# Nanobody variants against a Coriobacteriia toxin

The starting design is a 122-residue nanobody (VHH) that sits against a helix and nearby strands of a toxin from Coriobacteriia. All structures and binding effects described here are computed rather than measured.

Target sequence: MPDKVAERWKIEAVLALVRAVPYERFVIAGLGNPQGKTRRFMQLVGFGGRQVHETVCGLRVSDYSAGPLPDDKGRPHDVWVFGTYVPAFEVYVKLAVFFSSGSAQAVCVSFHEAEYRLSYPYRREVPKLV

Starting binder: EVQLVESGGGLVQPGRSLTLSCAASGFTFSLYTMGWYRQAPGKQRELVAAILYRVANYADSVKGRFTISRDNAKNSIYLQMNSLRPEDTALYYCALQEPYRHVSDLSGWPYWGQGTQVTVSS

Structure prediction before any mutation:
């Protein structure tokens, strides 16, 4: 298991691959589970799959939190963790990305309110406002 | 078995250009990093350039002079070396890093070619 922060340029490559995935090939895991955190969070904030896709395609290196990490379900693709903001929430985003049959593929494994503060190794300090 | 075959090295005058090629085979993973390292006599092996998908990373000493590119259909990478200097003289190695499975403290590159010599001399 990697315990190091990924190199910035590799995160850039992963995000470039994510942006190459059109909505039609973008998969959101766990939507069939009514008790799933992703489904419940999407209902809470009024997001459909297109809004999740748009949010994911807007991620920057500064949103990177952790990864690559092993997939919890033993799938052969490592996962990457990002954090972003949807009004009122810090959002935990977990992605698996890979290249298959000549095309970029992406699975949003998680999209829900962060249960802990996420770390952001590449986030530039923003002056605190009062 | 992963195999990496470099070509394109040679003797050139300073200020001239060379293109190195590396063909990779013997693996099934679809997302991987390839790169070029070089080793001059008496020095440690150092990164020159690496590419993952469409994003490249360069050593500071070669930025603006060298360009790495990839042909995914051929599982090949290229290094275009322009404005060559005597300091670029080295044995150039192609290397490949599979998708993350393990972390190594000093080496994340389990696969290496035999190298191709580049000599820049007046």
């Amino acid at each position: 298991m990697p315990d190091k922060v990924a190199e910035r340029w590799k995160i850039e490559a992963v995000l470039a691959l994510v942006r190459a995935v059109p909505y039609e090939r973008f998969v959101i895991a766990g939507l069939g589970n009514p008790q799933g955190k992703t489904r419940r969070f999407m209902q809470l904030v009024g997001f459909g799959g297109r809004q999740v896709h748009e949010t994911v395609c807007g991620l920057r290196v500064s949103d990177y939190s952790a990864g690559p990490l092993p997939d919890d379900k033993g799938r052969p693709h490592d996962v990457w963790v990002f954090g972003t903001y949807v009004p009122a929430f810090e959002v935990y985003v977990k992605l698996a990305v890979f290249f298959s049959s000549g095309s970029a593929q992406a699975v949003c494994v998680s999209f829900h309110e962060a249960e802990y503060r996420l770390s952001y190794p590449y986030r530039r300090e923003v002056p605190k406002l009062v | 078995e992963v195999q990496l075959v470099e070509s394109g090295g040679g003797l050139v005058q300073p200020g001239r250009s060379l293109t190195l090629s590396c063909a990779a085979s013997g693996f099934t993973f679809s997302l991987y990093t390839m790169g070029w390292y070089r080793q001059a006599p008496g020095k440690q092996r150092e990164l020159v350039a690496a590419i993952l998908y469409r994003v490249a990373n360069y050593a500071d000493s070669v930025k603006g002079r060298f360009t790495i590119s990839r042909d995914n259909a051929k599982n090949s990478i290229y290094l275009q070396m322009n404005s060559l200097r005597p300091e670029d003289t080295a044995l150039y190695y192609c290397a490949l890093q599979e998708p993350y499975r393990h972390v190594s403290d000093l080496s994340g590159w389990p696969y290496w070619g035999q190298g191709t010599q580049v000599t820049v001399s007046s």

Numbering is sequential along each chain, with no antibody scheme applied. Binder residues T33, A50, L52, V55 and N57 gather around target W9 on the helix. The binder's Y53 lies between that helix and target F99, which also meets S30 of CDR1. In CDR3, Q97 hydrogen-bonds to target K10 and Y100 rests on target P68. Each step makes one swap in the current lead, the best binder up to that point.

## The strands and the helix beside them

Step 1 is L31→N in CDR1, where the leucine only grazes target V97. The variant is predicted to bind the target far worse, and the starting design stays the lead. No reliable bound structure emerges, and so slight an original contact does not explain so large a loss.

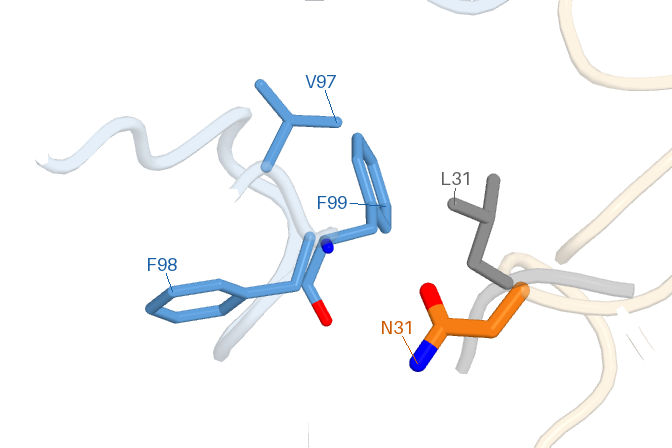
L31→N laid onto the earlier design's pose near target V97, F98 and F99, with the old side chain gray, the new one orange and target residues blue. The close-ups each come from a single predicted structure, whose polar contacts are dashed; a bond that most other predictions lack is treated as absent in the text.

Step 2 is P99→I in CDR3, where the proline has no lasting contact with the target. For binding, the swap is predicted to be beneficial, and it enters the lead. I99 packs against target W80 and its backbone hydrogen-bonds to target K10, although binder S30 loses its bond to the backbone of target F99. Isoleucine likely offers more nonpolar reach while freeing the backbone from the proline ring.

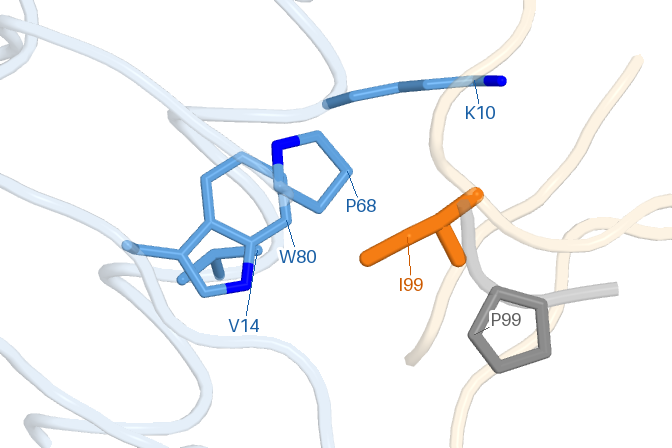
P99→I near target K10, V14, P68 and W80, with the old binder laid onto the new pose.

Step 3 is I51→W in CDR2, at a residue that just brushes target W9. The change sharply decreases predicted affinity and is dropped. The variant has no dependable placement on the target. Position 51 usually points into the nanobody's own core, where tryptophan may distort the base of CDR2.

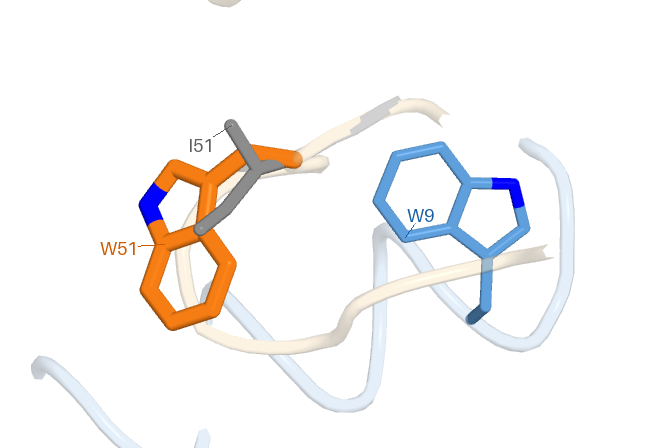
I51→W laid onto the earlier design's pose, beside target W9.

Step 4 tries L31→N on the lead carrying I99, where the leucine lightly touches target L17 and V97. The binder's modelled hold on the target is about unchanged, so L31 stays. N31 lies against target F98 and F99 and hydrogen-bonds to the latter's backbone. The pose shifts: binder S30 meets target F99, and Y53 trades target A16 for A13 and V14. Binder I99 and R101 lose their backbone bonds to target K10, which may cancel the gains.

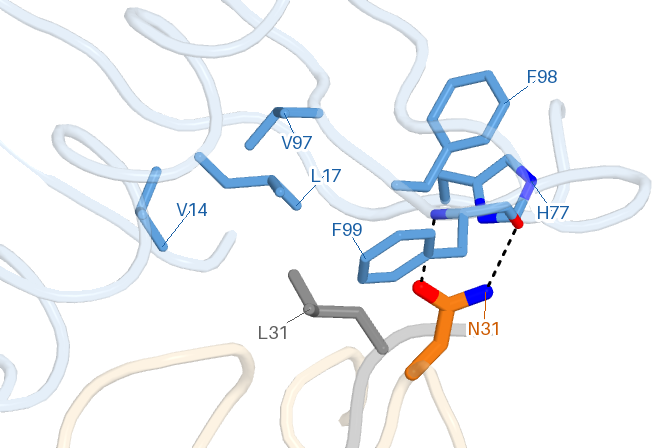
L31→N among target V14, L17, H77, V97, F98 and F99.

## Around target W9 and K10

Step 5 is N57→L in CDR2, where the asparagine rests against target W9. Modelling suggests that the binder loses much of its affinity, and the lead keeps N57. No convincing complex forms. Leucine is similar in size, so the amide's polarity or flat shape may be what matters.

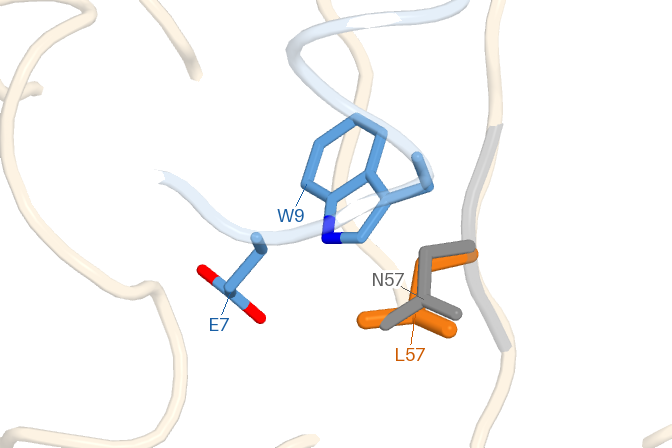
N57→L laid onto the earlier design's pose, near target E7 and W9.

Step 6 is L52→K, at a CDR2 residue nestled among target W9, K10 and A13. With this swap, affinity is expected to fall steeply, so it is not kept. The binder finds no well-defined position. Lysine would put a charge into a nonpolar contact, next to the like charge of target K10, which plausibly accounts for the loss.

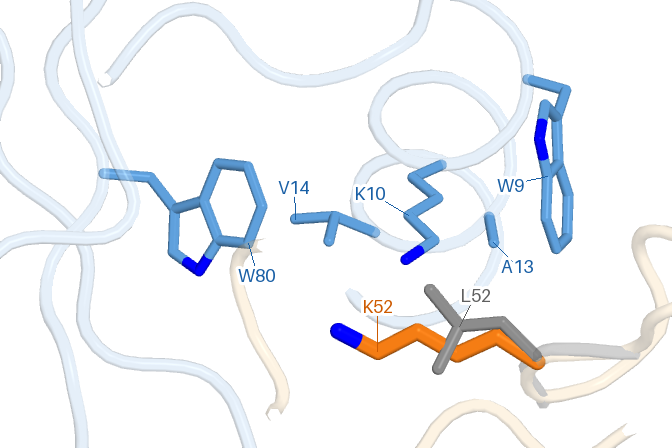
L52→K laid onto the earlier design's pose, with target W9, K10, A13, V14 and W80.

Step 7 is A50→D, where the binder's alanine sits against target W9. This variant is predicted to bind far more weakly, and A50 stays. Its placement is uncertain. A space that suits a methyl group likely gives a carboxylate too little room and too little water.

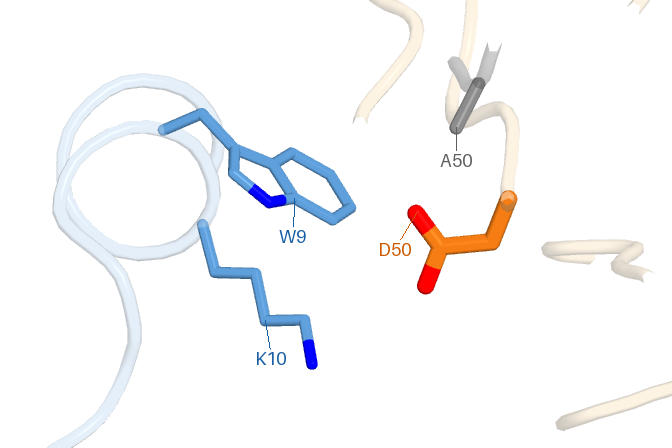
A50→D beside target W9 and K10.

Step 8 is Q97→G in CDR3, where the glutamine hydrogen-bonds to target K10. As far as binding goes, the swap is predicted to be detrimental, and the lead is unchanged. Glycine makes no persistent contact, while binder I99 picks up target P68. The missing bond, and perhaps a looser loop, seem to outweigh that addition.

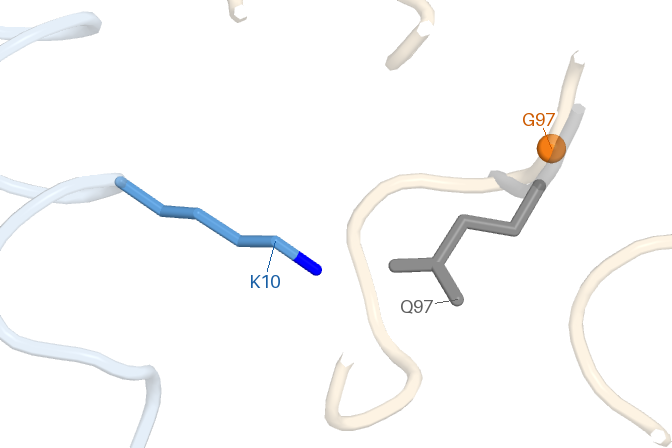
Q97→G beside target K10.

Step 9 is N57→V, again replacing the asparagine that borders target W9. The change greatly lowers computed affinity and is set aside. There is no trustworthy pose to inspect. Valine branches close to the backbone and lacks the amide, and either feature could upset the local fit.

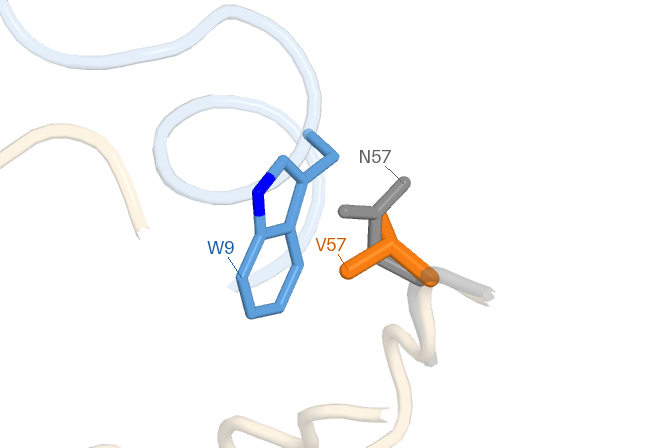
N57→V laid onto the earlier design's pose, beside target W9.

Step 10 is N57→Y, putting an aromatic ring at the same contact with target W9. The binder's predicted hold is much weaker, and N57 remains. Again no clear binding mode appears. With leucine, valine and tyrosine all faring badly, the site seems to need something small and polar, though the contacts do not show why.

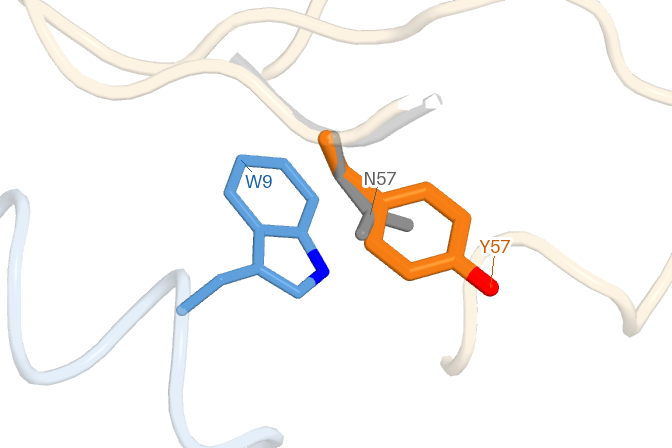
N57→Y next to target W9.

Step 11 is T33→V in CDR1, where the threonine touches target W9 and K10. Modelling suggests that the binder gains affinity, and this variant becomes the current lead. V33 packs against target W9 alone, so added contacts do not explain the gain. Valine has nearly the same shape with a methyl in place of the hydroxyl, and is probably easier to bury against the indole ring.

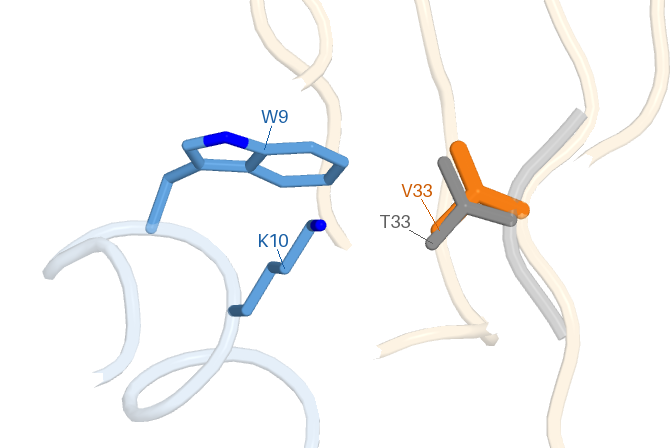
T33→V with target W9 and K10.

## Across the site, from target F99 to W9

Step 12 applies L31→N to the lead carrying V33 and I99, where the leucine skims target L17, V97 and F99. Affinity is expected to increase, and N31 is carried forward. It packs against target F98 and F99 and bonds to the latter's backbone. Binder S30 gains target F99, while Y53 gains target A13 and a hydrogen bond to the backbone of target V97. Y53 leaves target A16, and V55 leaves target E12.

Unlike in step 4, the CDR3 backbone bonds to target K10 survive, which may let the new strand contacts count as a net gain. The leads in those steps differ only at position 33, so the value of N31 appears to depend on that neighbour.

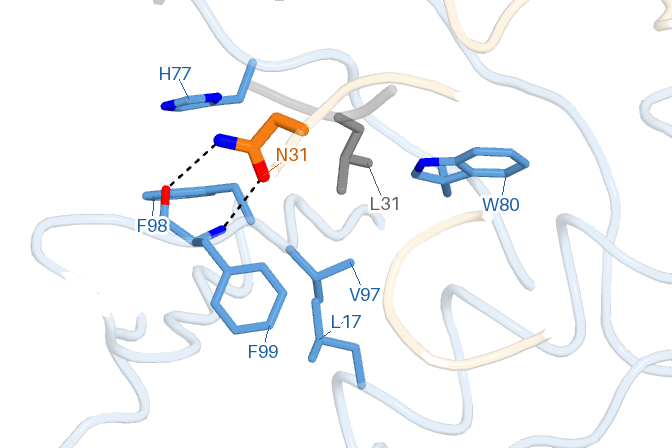
L31→N among target L17, H77, W80, V97, F98 and F99.

Step 13 is R101→E in CDR3, where the arginine's backbone hydrogen-bonds to target K10. The variant is predicted to bind less well, and R101 is retained. Glutamate holds no stable contact with the target. Because the lost bond belongs to the backbone, the charge reversal likely acts indirectly, by changing how the loop lies.

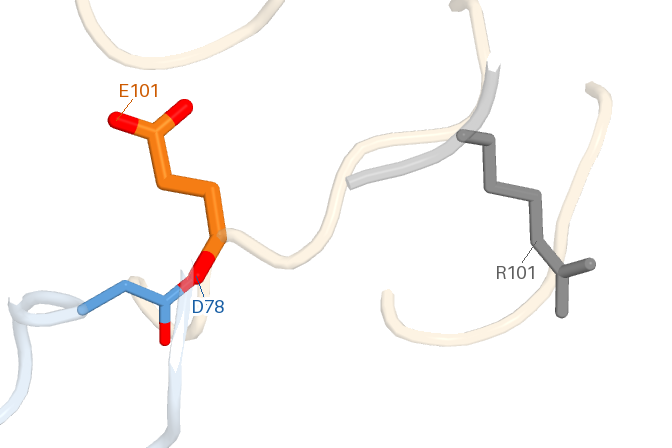
R101→E near target D78, with the old binder laid onto the new pose.

Step 14 is N31→F, at the asparagine that meets target F98 and F99 and bonds to the backbone there. The change decreases predicted affinity, so N31 stays. The ring settles against target V14, L17 and V97, and the binder moves. S30 regains its bond to the backbone of target F99, Y53 returns to target A16, and V55 touches target W9. However, Y53 loses target A13 and its bond to target V97, and I99 loses its bond to target K10. The nonpolar packing apparently cannot repay that rearrangement.

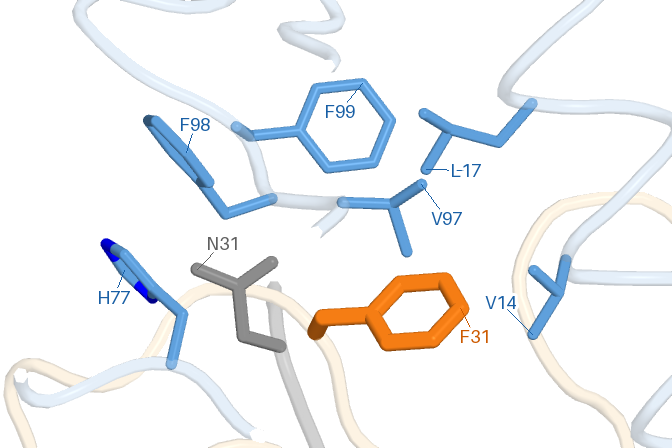
N31→F among target V14, L17, H77, V97, F98 and F99.

Step 15 is V33→W, where the valine lies against target W9. The binder's modelled hold is far weaker, and the lead keeps V33. No credible docked arrangement results. Threonine and valine both fit here, so tryptophan is probably too bulky.

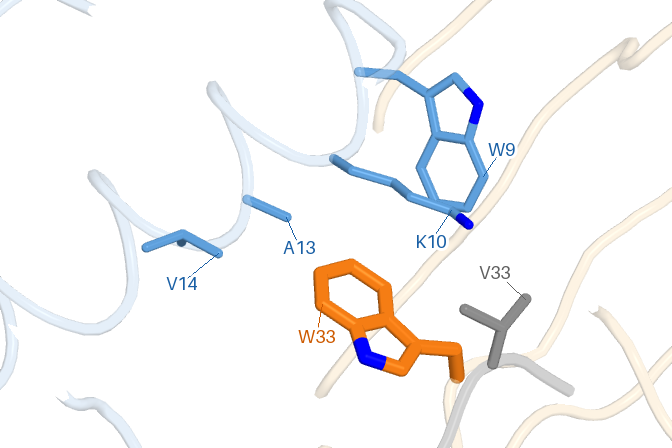
V33→W with target W9, K10, A13 and V14.

## The patches at target L17 and W80

Step 16 is Y53→D in CDR2. The tyrosine contacts target A13, V14, L17 and F99 and hydrogen-bonds to the backbone of target V97. Modelling suggests a large loss of affinity, and Y53 stays. The variant cannot be placed reliably. Aspartate is likely too short to bridge helix and strand, and its charge is a poor match for this nonpolar patch.

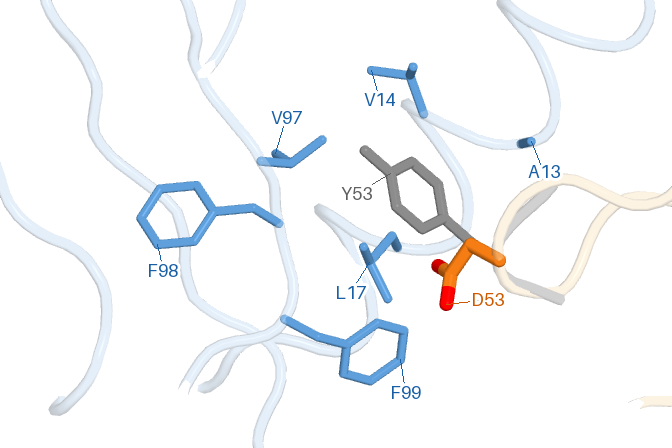
Y53→D laid onto the earlier design's pose, with target A13, V14, L17, V97, F98 and F99.

Step 17 is R54→L in CDR2, where the arginine makes only glancing contact with target L17, A20 and F99. With this swap, affinity is expected to rise, and the variant takes over as the current lead. L54 packs against target L17. A compact nonpolar side chain presumably suits this surface better than a long, flexible, charged one.

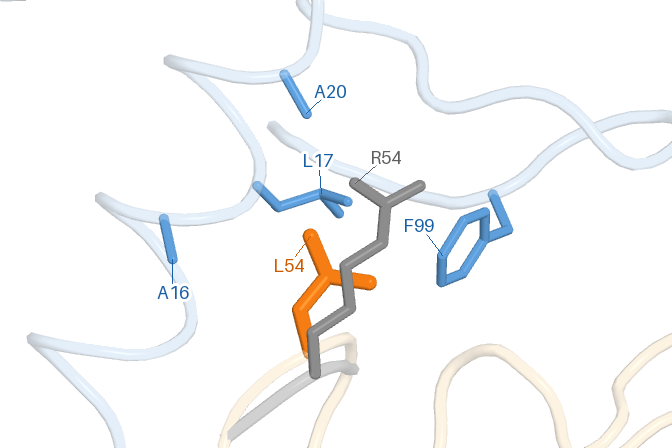
R54→L near target A16, L17, A20 and F99.

Step 18 is I99→W, where the isoleucine rests on target W80 and bonds through its backbone to target K10. The variant is predicted to bind worse, so I99 is kept. Tryptophan finds no steady partner, and its neighbours let go too: Y100 loses target M1, R101 its backbone bond to target K10, and H102 target E7. The large ring may push this stretch of CDR3 out of place.

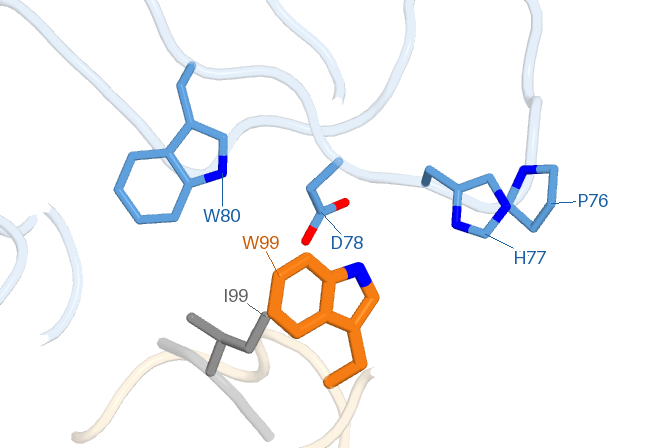
I99→W near target P76, H77, D78 and W80, with the old binder laid onto the new pose.

## The whole interface

The best design of the series is the lead from step 17, carrying L31→N, T33→V, R54→L and P99→I. It is predicted to bind far better than the start, and its interface is modelled with confidence.

Final binder: EVQLVESGGGLVQPGRSLTLSCAASGFTFSNYVMGWYRQAPGKQRELVAAILYLVANYADSVKGRFTISRDNAKNSIYLQMNSLRPEDTALYYCALQEIYRHVSDLSGWPYWGQGTQVTVSS

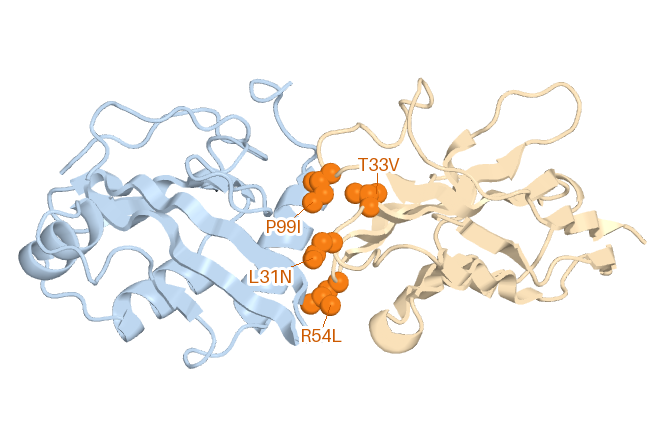
The whole final complex, with the target pale blue, the binder pale orange and the side chains that differ from the start as orange spheres.

The predictions favor a close-fitting collar around target W9, built from the binder's compact V33, small A50, nonpolar L52 and polar N57. Between helix and strand they favor aromatic Y53, with leucine at 54 against target L17. Asparagine at 31 bonds to the target strand, but comes out ahead only once V33 and I99 are present. In CDR3 they favor isoleucine at 99 against target W80, together with Q97 and R101, in a loop whose backbone can reach target K10.

The predictions argue against aspartate at binder positions 50 and 53, lysine at 52, glutamate at 101 and glycine at 97. They also disfavor tryptophan at 33, 51 or 99, phenylalanine at 31, and more hydrophobic replacements for N57. Nonpolar side chains are expected to help on this target where they are modest in size and leave the surrounding loops in position.